Interviewer: The target is a Brix domain-containing ribosomal biogenesis protein from Euryarchaeota, possibly just one domain of it: MTLVTTSRRSTLATRSIAKDLAFATGAGYLSRGKHGLREISDEHDLFIVFEQQRAGILMTLYREGEPCLMRIIKKHDTGVREGHLYRGIRTSDHELGGILEGTCTVDYLDHNDLVLAFDGPQKRCMTLILGRVLDDA

The starting design is an 89-residue minibinder: MKRVLKLSEDTEFVAIVNIAQVNVKVKHKGKRQIAGIPNFELKNGKIDEEVIEEIKKELKGIFKDFKLPEEELQKALKFLDEVIEEFEQ

The predicted pose of the binder on its target:
């Protein structure tokens, strides 16, 4: 089962994003407390960590204990959903979508930016604008 | 960049260094533990010393949790230094 969590020193915004993504994907949500990544990695083959950084919120997907995708959340908007609840995610990010297709419904968007959209509880909906984290060439 | 060091028949160390994070993974007898320290700001192409010290502290904790020998920890620490230097080139 996929797990979503944050760093131990997370902001309210970071926790809200993580909780709503867990809700949308059917993943578990873990409040970090005293738990380190050491304990999480052995119990979860796929997990997602959100961590506040200087440049924004870093989203890291881990597979088999190794980071397999990293994105910076450049902007996030929380709104009120007026329509039906979407189960899963909507995204223009095909790398992210490809990783998550095994765990939840993925609907692809046609967009110039990397967009990740999902619904939370209580009519919340969330749209994230993602940036790539450049690897060393 | 990812580099793997086999410490013993039962134990493997993985260093993963890139512009966003310094990560380590230790596999021991079919179990794994990891740690990662964010690294967004290179100074003159170098990873911040604070990041390096933090990941080394986490690695020591992993070796303590697995009750691995000090000799293997020292080999892993040296290997990590070499991977960081390679990344910084």
């Amino acid at each position: 089962m996929t797990l979503v969590t944050t760093s131990r020193r997370s902001t309210l915004a970071t926790r809200s994003i993580a909780k709503d993504l867990a809700f949308a994907t059917g993943a578990g949500y873990l409040s970090r407390g005293k738990h380190g990544l050491r304990e999480i990695s052995d119990e979860h083959d796929l997990f997602i960590v959100f961590e506040q950084q200087r440049a924004g919120i870093l989203m890291t997907l881990y597979r088999e204990g190794e980071p397999c995708l990293m994105r910076i959340i450049k902007k996030h908007d929380t709104g009120v959903r007026e329509g039906h609840l979407y189960r899963g995610i909507r995204t223009s990010d095909h790398e992210l979508g490809g990783i998550l297709e095994g765990t939840c419904t993925v609907d692809y968007l046609d967009h110039n930016d990397l967009v990740l959209a999902f619904d939370g509880p209580q009519k919340r909906c969330m749209t994230l604008i993602l940036g790539r984290v450049l690897d060393d060439a | 960049m990812k580099r793997v060091l086999k410490l013993s028949e039962d134990t493997e160390f993985v260093a993963i260094v890139n512009i966003a994070q310094v990560n380590v993974k230790v596999k021991h007898k079919g179990k794994r533990q990891i740690a990662g320290i964010p690294n967004f700001e290179l100074k003159n192409g170098k990873i911040d010393e604070e990041v390096i010290e933090e990941i080394k502290k986490e690695l020591k904790g992993i070796f303590k949790d697995f009750k691995l020998p000090e000799e293997e920890l020292q080999k892993a620490l040296k290997f990590l230094d070499e991977v960081i230097e390679e990344f910084e080139q």

Where do they meet?

Designer: The binder's strands and loops cover a target surface that includes Leu58, Tyr62, Pro67 and Met70, along with acidic Asp42, Asp45, Glu51 and Glu66. The binder's first helix meets the target's Arg38. All structures and binding outcomes here come from computation, not measurement.

Interviewer: Each step mutates the binder, starting from the running best. What about lysine 25 to arginine with glutamate 58 to aspartate?

Designer: Computed binding drops sharply. Lys25, on strand 3, forms a salt bridge with the target's Glu66 and hydrogen-bonds to its Glu64 backbone, while Glu58, on helix 1, grazes its Arg38. Both charges are preserved, yet no reliable pose emerges to explain the loss.

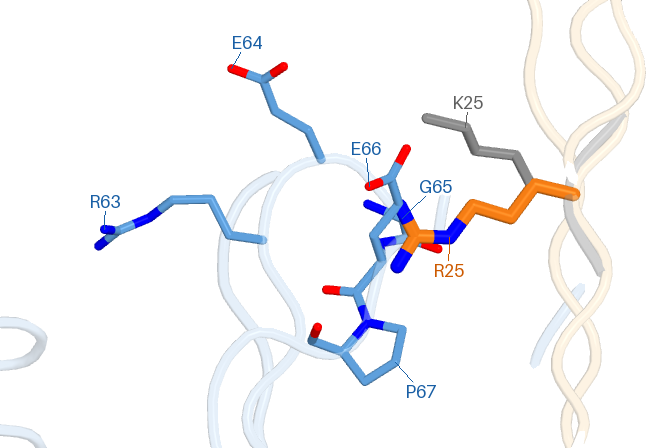
Lysine 25 to arginine, overlaid on the earlier pose near target Glu64 and Glu66, with the old side chain gray, the new orange and target residues blue. In every panel, a dashed line is a polar contact in that particular model; a bond that most other predictions lack is treated as absent in the text.

Interviewer: And lysine 25 to arginine with isoleucine 34 to valine?

Designer: That ranks far worse, with no dependable pose. Ile34, on strand 4, rests against the target's Leu37, Phe47 and Tyr62. Smaller valine might underfill that space, but either mutation could be responsible.

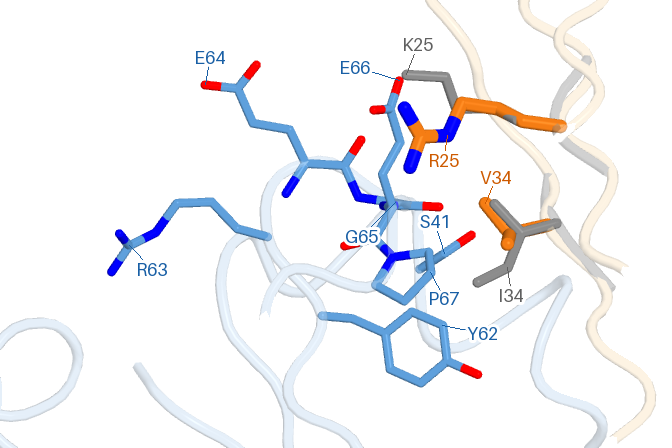
Isoleucine 34 to valine and lysine 25 to arginine, overlaid on the earlier pose near target Tyr62 and Glu66.

Interviewer: Asparagine 23 to histidine with phenylalanine 40 to glutamate?

Designer: The pair is predicted to strengthen binding and becomes the running best. On strand 3, His23 keeps asparagine's contact with the target's Pro67, adds Tyr62 and hydrogen-bonds to the Gly65 backbone. In the loop, Glu40 gives up phenylalanine's contacts with the target's Leu58 and Ile72 but hydrogen-bonds to its Arg54 backbone. Either new bond may help.

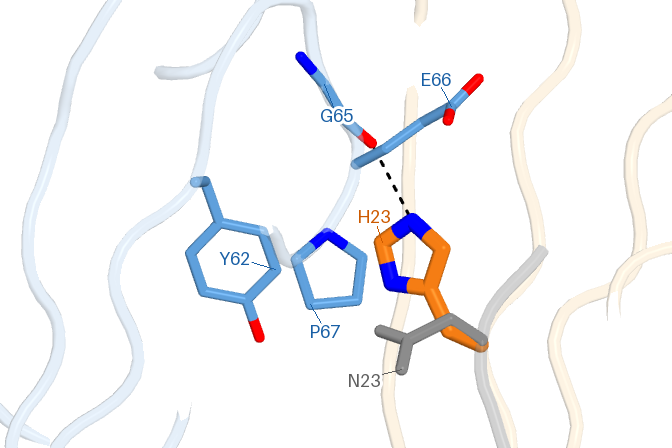
Asparagine 23 to histidine, with target Tyr62, Gly65 and Pro67.

Interviewer: Isoleucine 34 to methionine, proline 38 to phenylalanine and isoleucine 62 to leucine?

Designer: Together they are predicted to be very harmful. The binder's Pro38, on strand 4, touches the target's Glu51, and its Ile62, on helix 1, touches the target's Arg38. All the replacements are hydrophobic, so shape may matter, but the pose is too uncertain to tell.

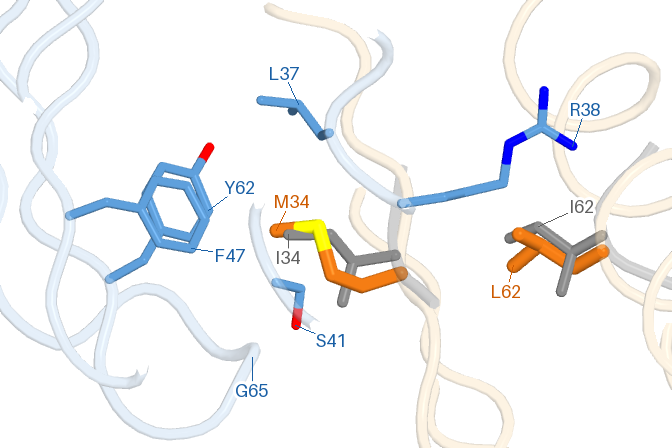
Isoleucine 34 to methionine and isoleucine 62 to leucine, with target Leu37, Arg38 and Tyr62.

Interviewer: Proline 38 to lysine alone?

Designer: Computed binding goes up, and the mutation stays. Where proline meets only the target's Glu51, lysine lies along its Leu58 and Met70 and hydrogen-bonds to its Tyr62. A long hydrocarbon stem with a charged tip seems to suit this partly oily, partly polar patch.

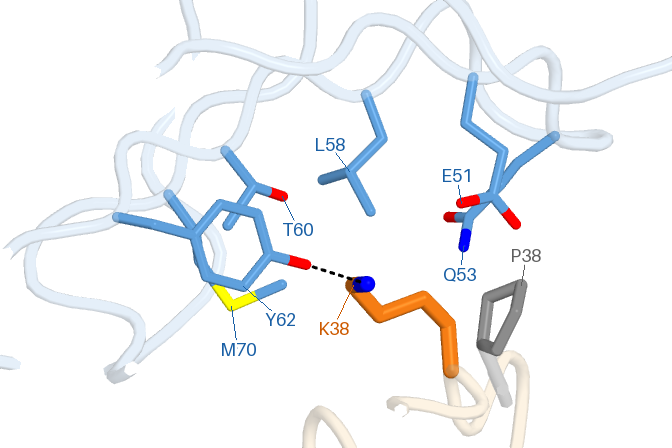
Proline 38 to lysine, with target Glu51, Leu58, Tyr62 and Met70.

Interviewer: Lysine 2 to arginine with glutamate 41 to proline?

Designer: This ranks much worse and has no trustworthy pose. Lys2, on strand 1, pairs with the target's Glu66, while the binder's Glu41 has no lasting contact at this stage. Proline might distort that loop, though that is conjecture.

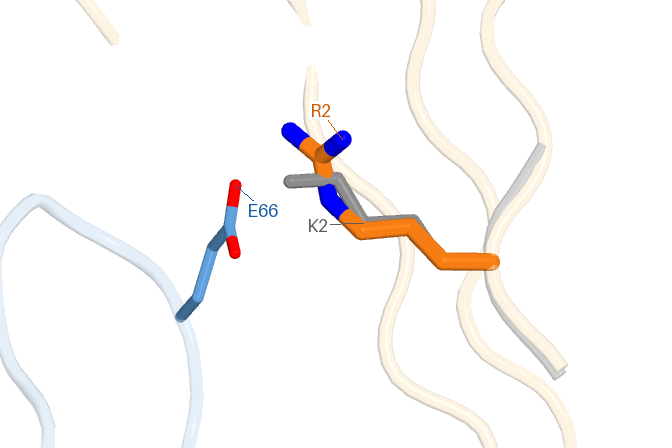
Lysine 2 to arginine, overlaid on the earlier pose beside target Glu66.

Interviewer: Lysine 38 to alanine with glutamate 40 to arginine?

Designer: They are predicted to weaken binding. Ala38 no longer reaches the target's Leu58, Met70 or Tyr62, and Arg40 finds no stable partner. The target's nearby Arg54 may repel the new positive charge, but either loss could account for the result.

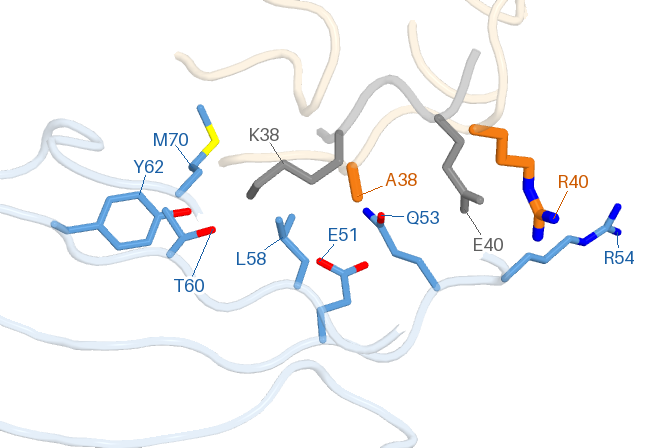
Lysine 38 to alanine and glutamate 40 to arginine, with target Arg54, Leu58, Tyr62 and Met70.

Interviewer: Lysine 31 to phenylalanine with isoleucine 62 to valine?

Designer: Computed binding falls steeply, leaving no clear pose. Lys31, on strand 4, lies against the target's Asp42, where phenylalanine offers no polar group. Valine could also reduce contact with the target's Arg38.

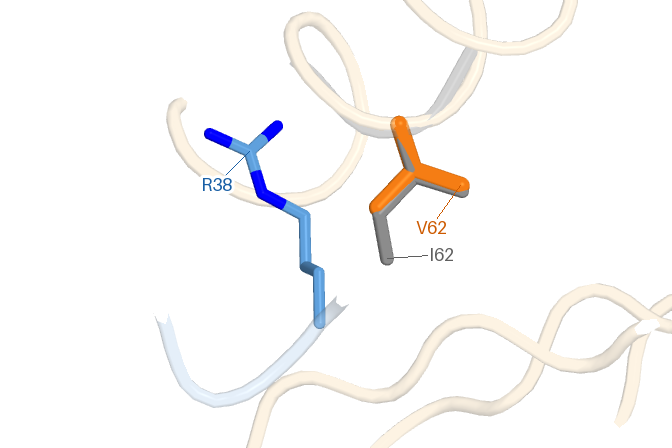
Isoleucine 62 to valine, overlaid on the earlier pose beside target Arg38.

Interviewer: Lysine 31 to histidine with glycine 36 to alanine?

Designer: That ranks better, and both carry forward. His31 keeps the contact with the target's Asp42 and adds a hydrogen bond to it. Ala36, on the same strand, just brushes the target's Tyr62. Meanwhile the binder's Lys38 loses its bond to that tyrosine and settles against the target's Glu51, so credit is hard to assign.

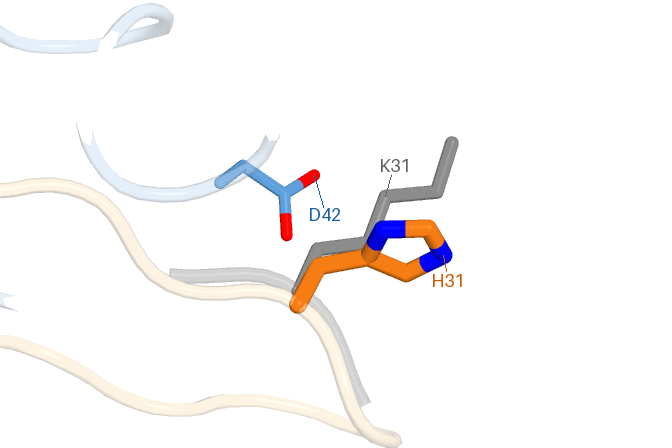
Lysine 31 to histidine, with target Asp42.

Interviewer: Lysine 25 to histidine, arginine 32 to histidine and glutamate 40 to threonine?

Designer: They are predicted to weaken binding greatly, and the placement becomes uncertain. Arg32, on strand 4, forms a salt bridge with the target's Asp45, as Lys25 does with its Glu66. Histidine, shorter and mostly neutral, would probably sustain neither, and threonine shortens the side chain facing the target's Gln53.

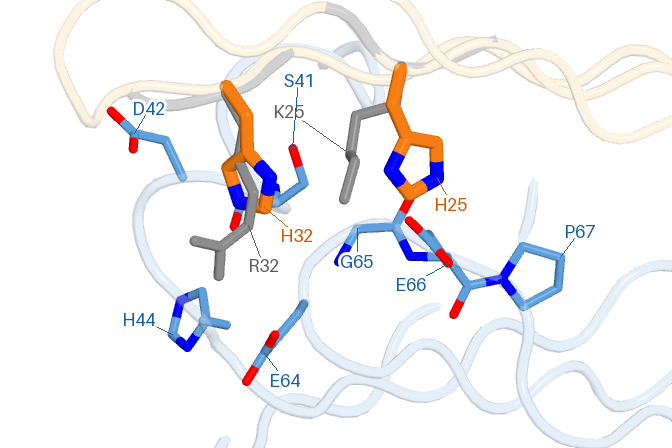
Arginine 32 to histidine and lysine 25 to histidine, overlaid on the earlier pose near target Ser41, Asp42 and Glu66.

Interviewer: Lysine 38 to proline with aspartate 65 to glutamate?

Designer: The ranking is far worse. Proline still touches the target's Glu51 but loses lysine's salt bridge to it and the contact with Leu58. On helix 1, Glu65 only skims the target's Arg38, where aspartate forms a salt bridge. Keeping a charge does not guarantee keeping its pairing.

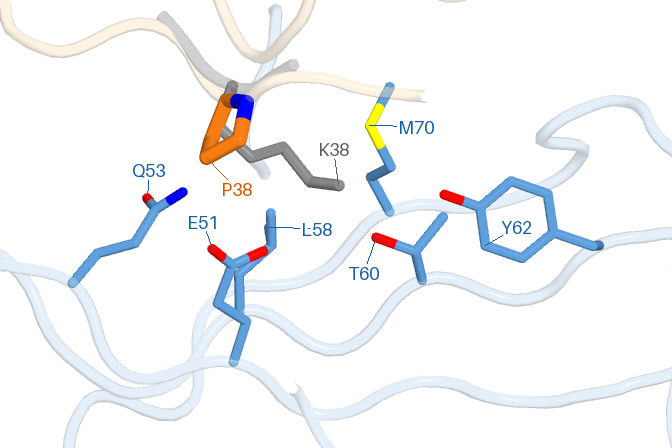
Lysine 38 to proline, with target Glu51, Leu58 and Tyr62.

Interviewer: Glutamate 58 to methionine with glycine 61 to phenylalanine?

Designer: Computed binding goes down heavily. In the running best, the binder's Glu58 pairs with the target's Arg38, with Gly61 close by on the same helix. The variant adopts a different pose, with both new side chains against the target's Leu30. Lost charge or added bulk may displace it.

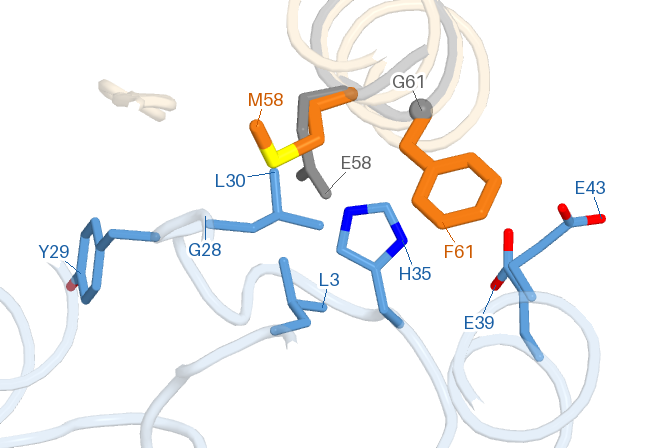
Glycine 61 to phenylalanine and glutamate 58 to methionine, with the old binder overlaid on the new pose near target Leu30 and His35.

Interviewer: Lysine 25 to arginine with arginine 32 to methionine?

Designer: These are predicted to be strongly harmful. Arg25 reproduces lysine's contacts, whereas Met32 still touches the target's Ser41 and Glu64 but loses the Asp45 salt bridge. That points toward position 32, although every variant carrying Arg25 ranks poorly, so it remains suspect.

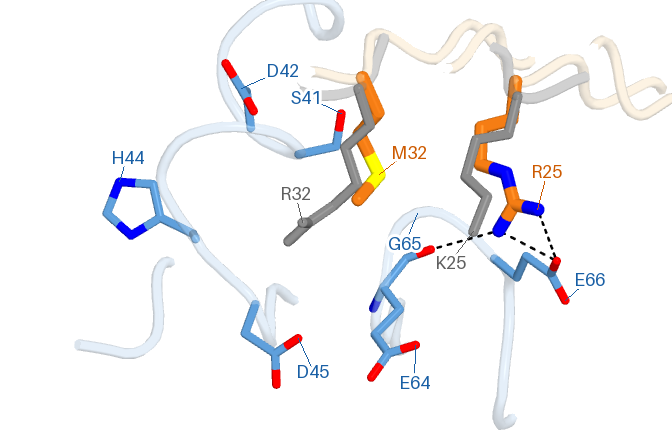
Arginine 32 to methionine and lysine 25 to arginine, with target Ser41, Asp45 and Glu66.

Interviewer: Asparagine 39 to glutamine, glutamate 41 to aspartate and aspartate 48 to glutamate?

Designer: These loop mutations are predicted to strengthen binding greatly, giving a new running best. Asp41 retains the salt bridge that glutamate now makes with the target's Arg54, Gln39 grazes its Gln53, and Glu48 has no regular partner. Those contacts explain little. The binder's Lys38 regains the target's Tyr62 and Met70, perhaps reflecting better seating.

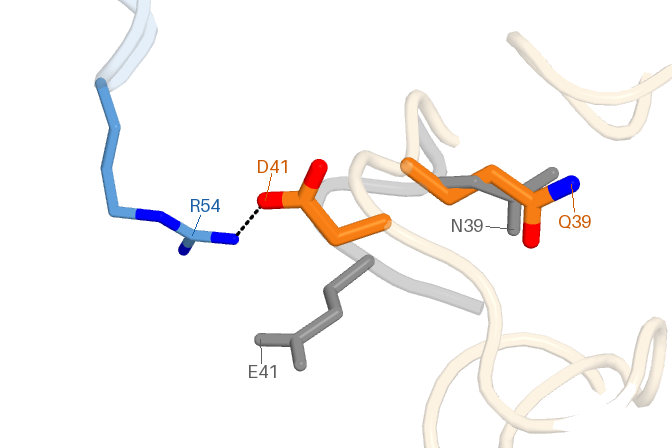
Glutamate 41 to aspartate and asparagine 39 to glutamine, with target Arg54.

Interviewer: Glutamine 33 to methionine with glutamate 58 to serine?

Designer: They rank much worse, without a credible pose. Both original residues meet the target's Arg38, Gln33 by packing from strand 4 and Glu58 through a salt bridge. Neutral serine cannot replace that bridge, which may contribute.

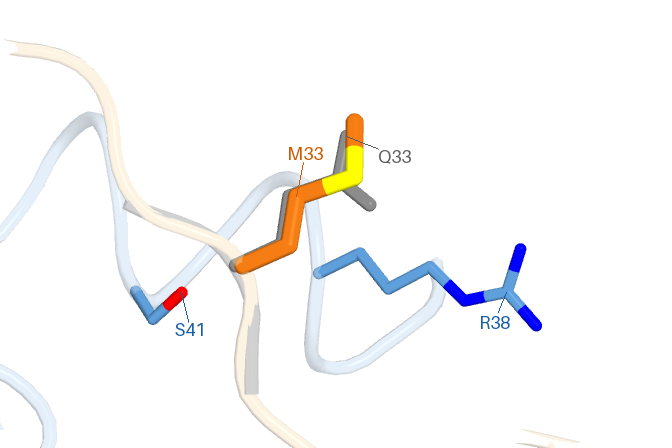
Glutamine 33 to methionine, overlaid on the earlier pose near target Arg38 and Ser41.

Interviewer: Lysine 38 to tryptophan with isoleucine 62 to glutamate?

Designer: Computed binding plunges, and the pose is unresolved. Tryptophan cannot supply lysine's salt bridge to the target's Glu51 and may crowd the site. Glutamate might attract the target's Arg38, but it replaces a hydrophobic contact there.

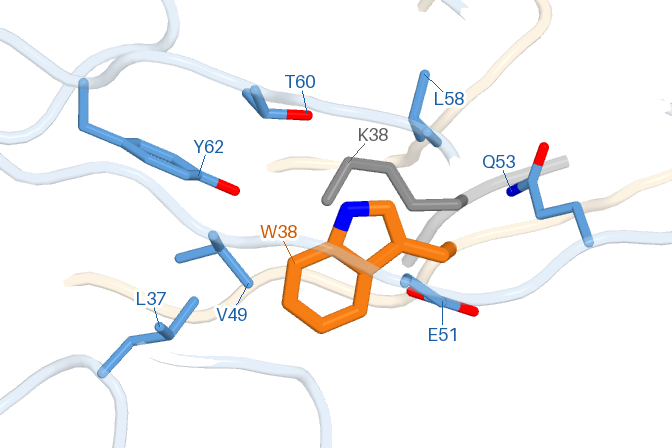
Lysine 38 to tryptophan, with target Glu51, Leu58 and Tyr62.

Interviewer: Arginine 32 to phenylalanine with glutamate 40 to aspartate?

Designer: The pair is predicted to weaken binding severely, and the pose shifts. Phe32 lies against the target but loses arginine's hydrogen bonds and the bridge to the target's Asp45. Shorter Asp40 touches the target's Arg54 without glutamate's bonds to the Arg54 and Ala55 backbone. Packing alone seems a poor substitute.

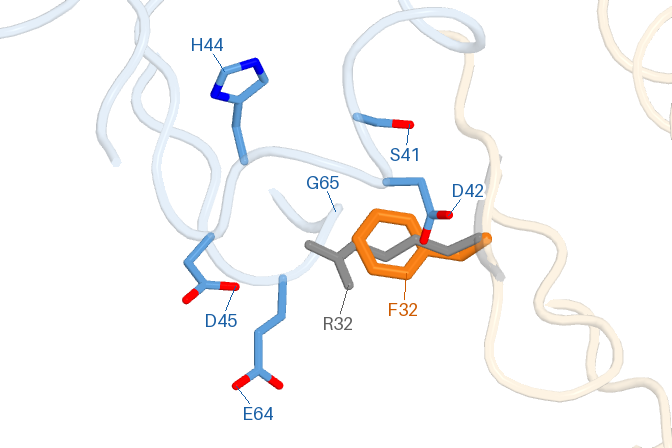
Arginine 32 to phenylalanine, with target Ser41, Asp42 and Asp45.

Interviewer: Glutamate 40 to proline alone?

Designer: It ranks far worse. Proline makes only glancing contact with the target's Arg54, losing Gln53 and the hydrogen bonds to the target's backbone. Glutamate's reach and polar tip probably matter, though proline may also bend the loop.

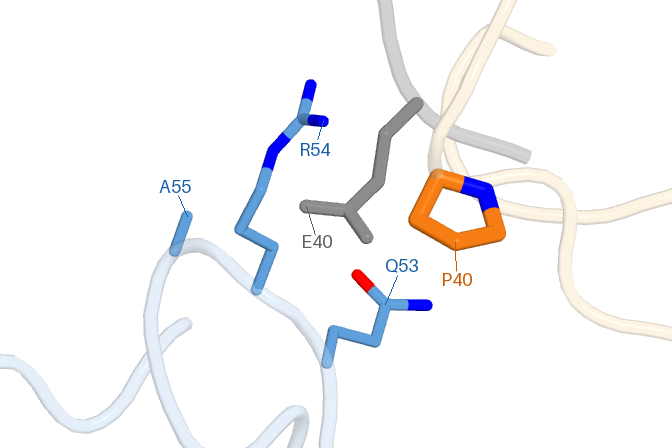
Glutamate 40 to proline, with target Gln53, Arg54 and Ala55.

Interviewer: Which design is best overall?

Designer: The one carrying His23, His31, Ala36, Lys38, Gln39, Glu40, Asp41 and Glu48. It ranks far better than the start, with a confidently predicted interface: MKRVLKLSEDTEFVAIVNIAQVHVKVKHKGHRQIAAIKQEDLKNGKIEEEVIEEIKKELKGIFKDFKLPEEELQKALKFLDEVIEEFEQ

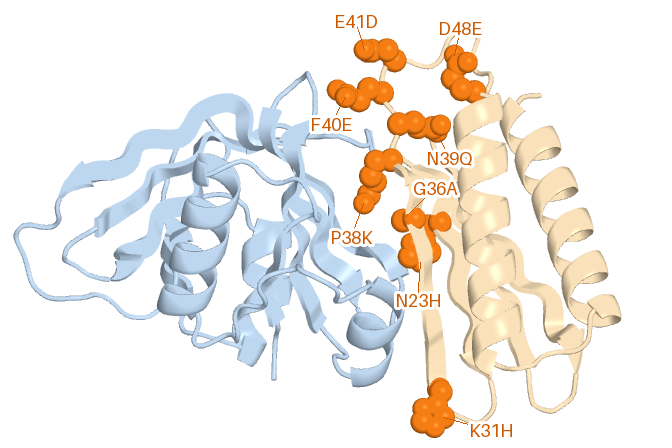
The final complex, with the target pale blue, the binder pale orange and side chains that differ from the start as orange spheres.

Interviewer: What does this target want from a binder?

Designer: The predictions favor well-placed charges around a hydrophobic center. Positive binder residues face the target's acids: Lys2 and Lys25 at Glu66, Arg32 at Asp45, and Lys38 at Glu51, its stem lying across Leu58 and Met70. Acidic binder residues meet the target's arginines: Glu40 and Asp41 at Arg54, and Glu58 and Asp65 at Arg38. The binder's His23 and His31 combine packing with hydrogen bonds, while its Ile34 and Ile62 supply hydrophobic contact.

The evidence is clearest for Lys38 and Glu40, since the other positions change only in combination. The predictions argue against proline at 38 or 40, against trading salt bridges for hydrophobic bulk, and against assuming that a similar side chain will fit equally well.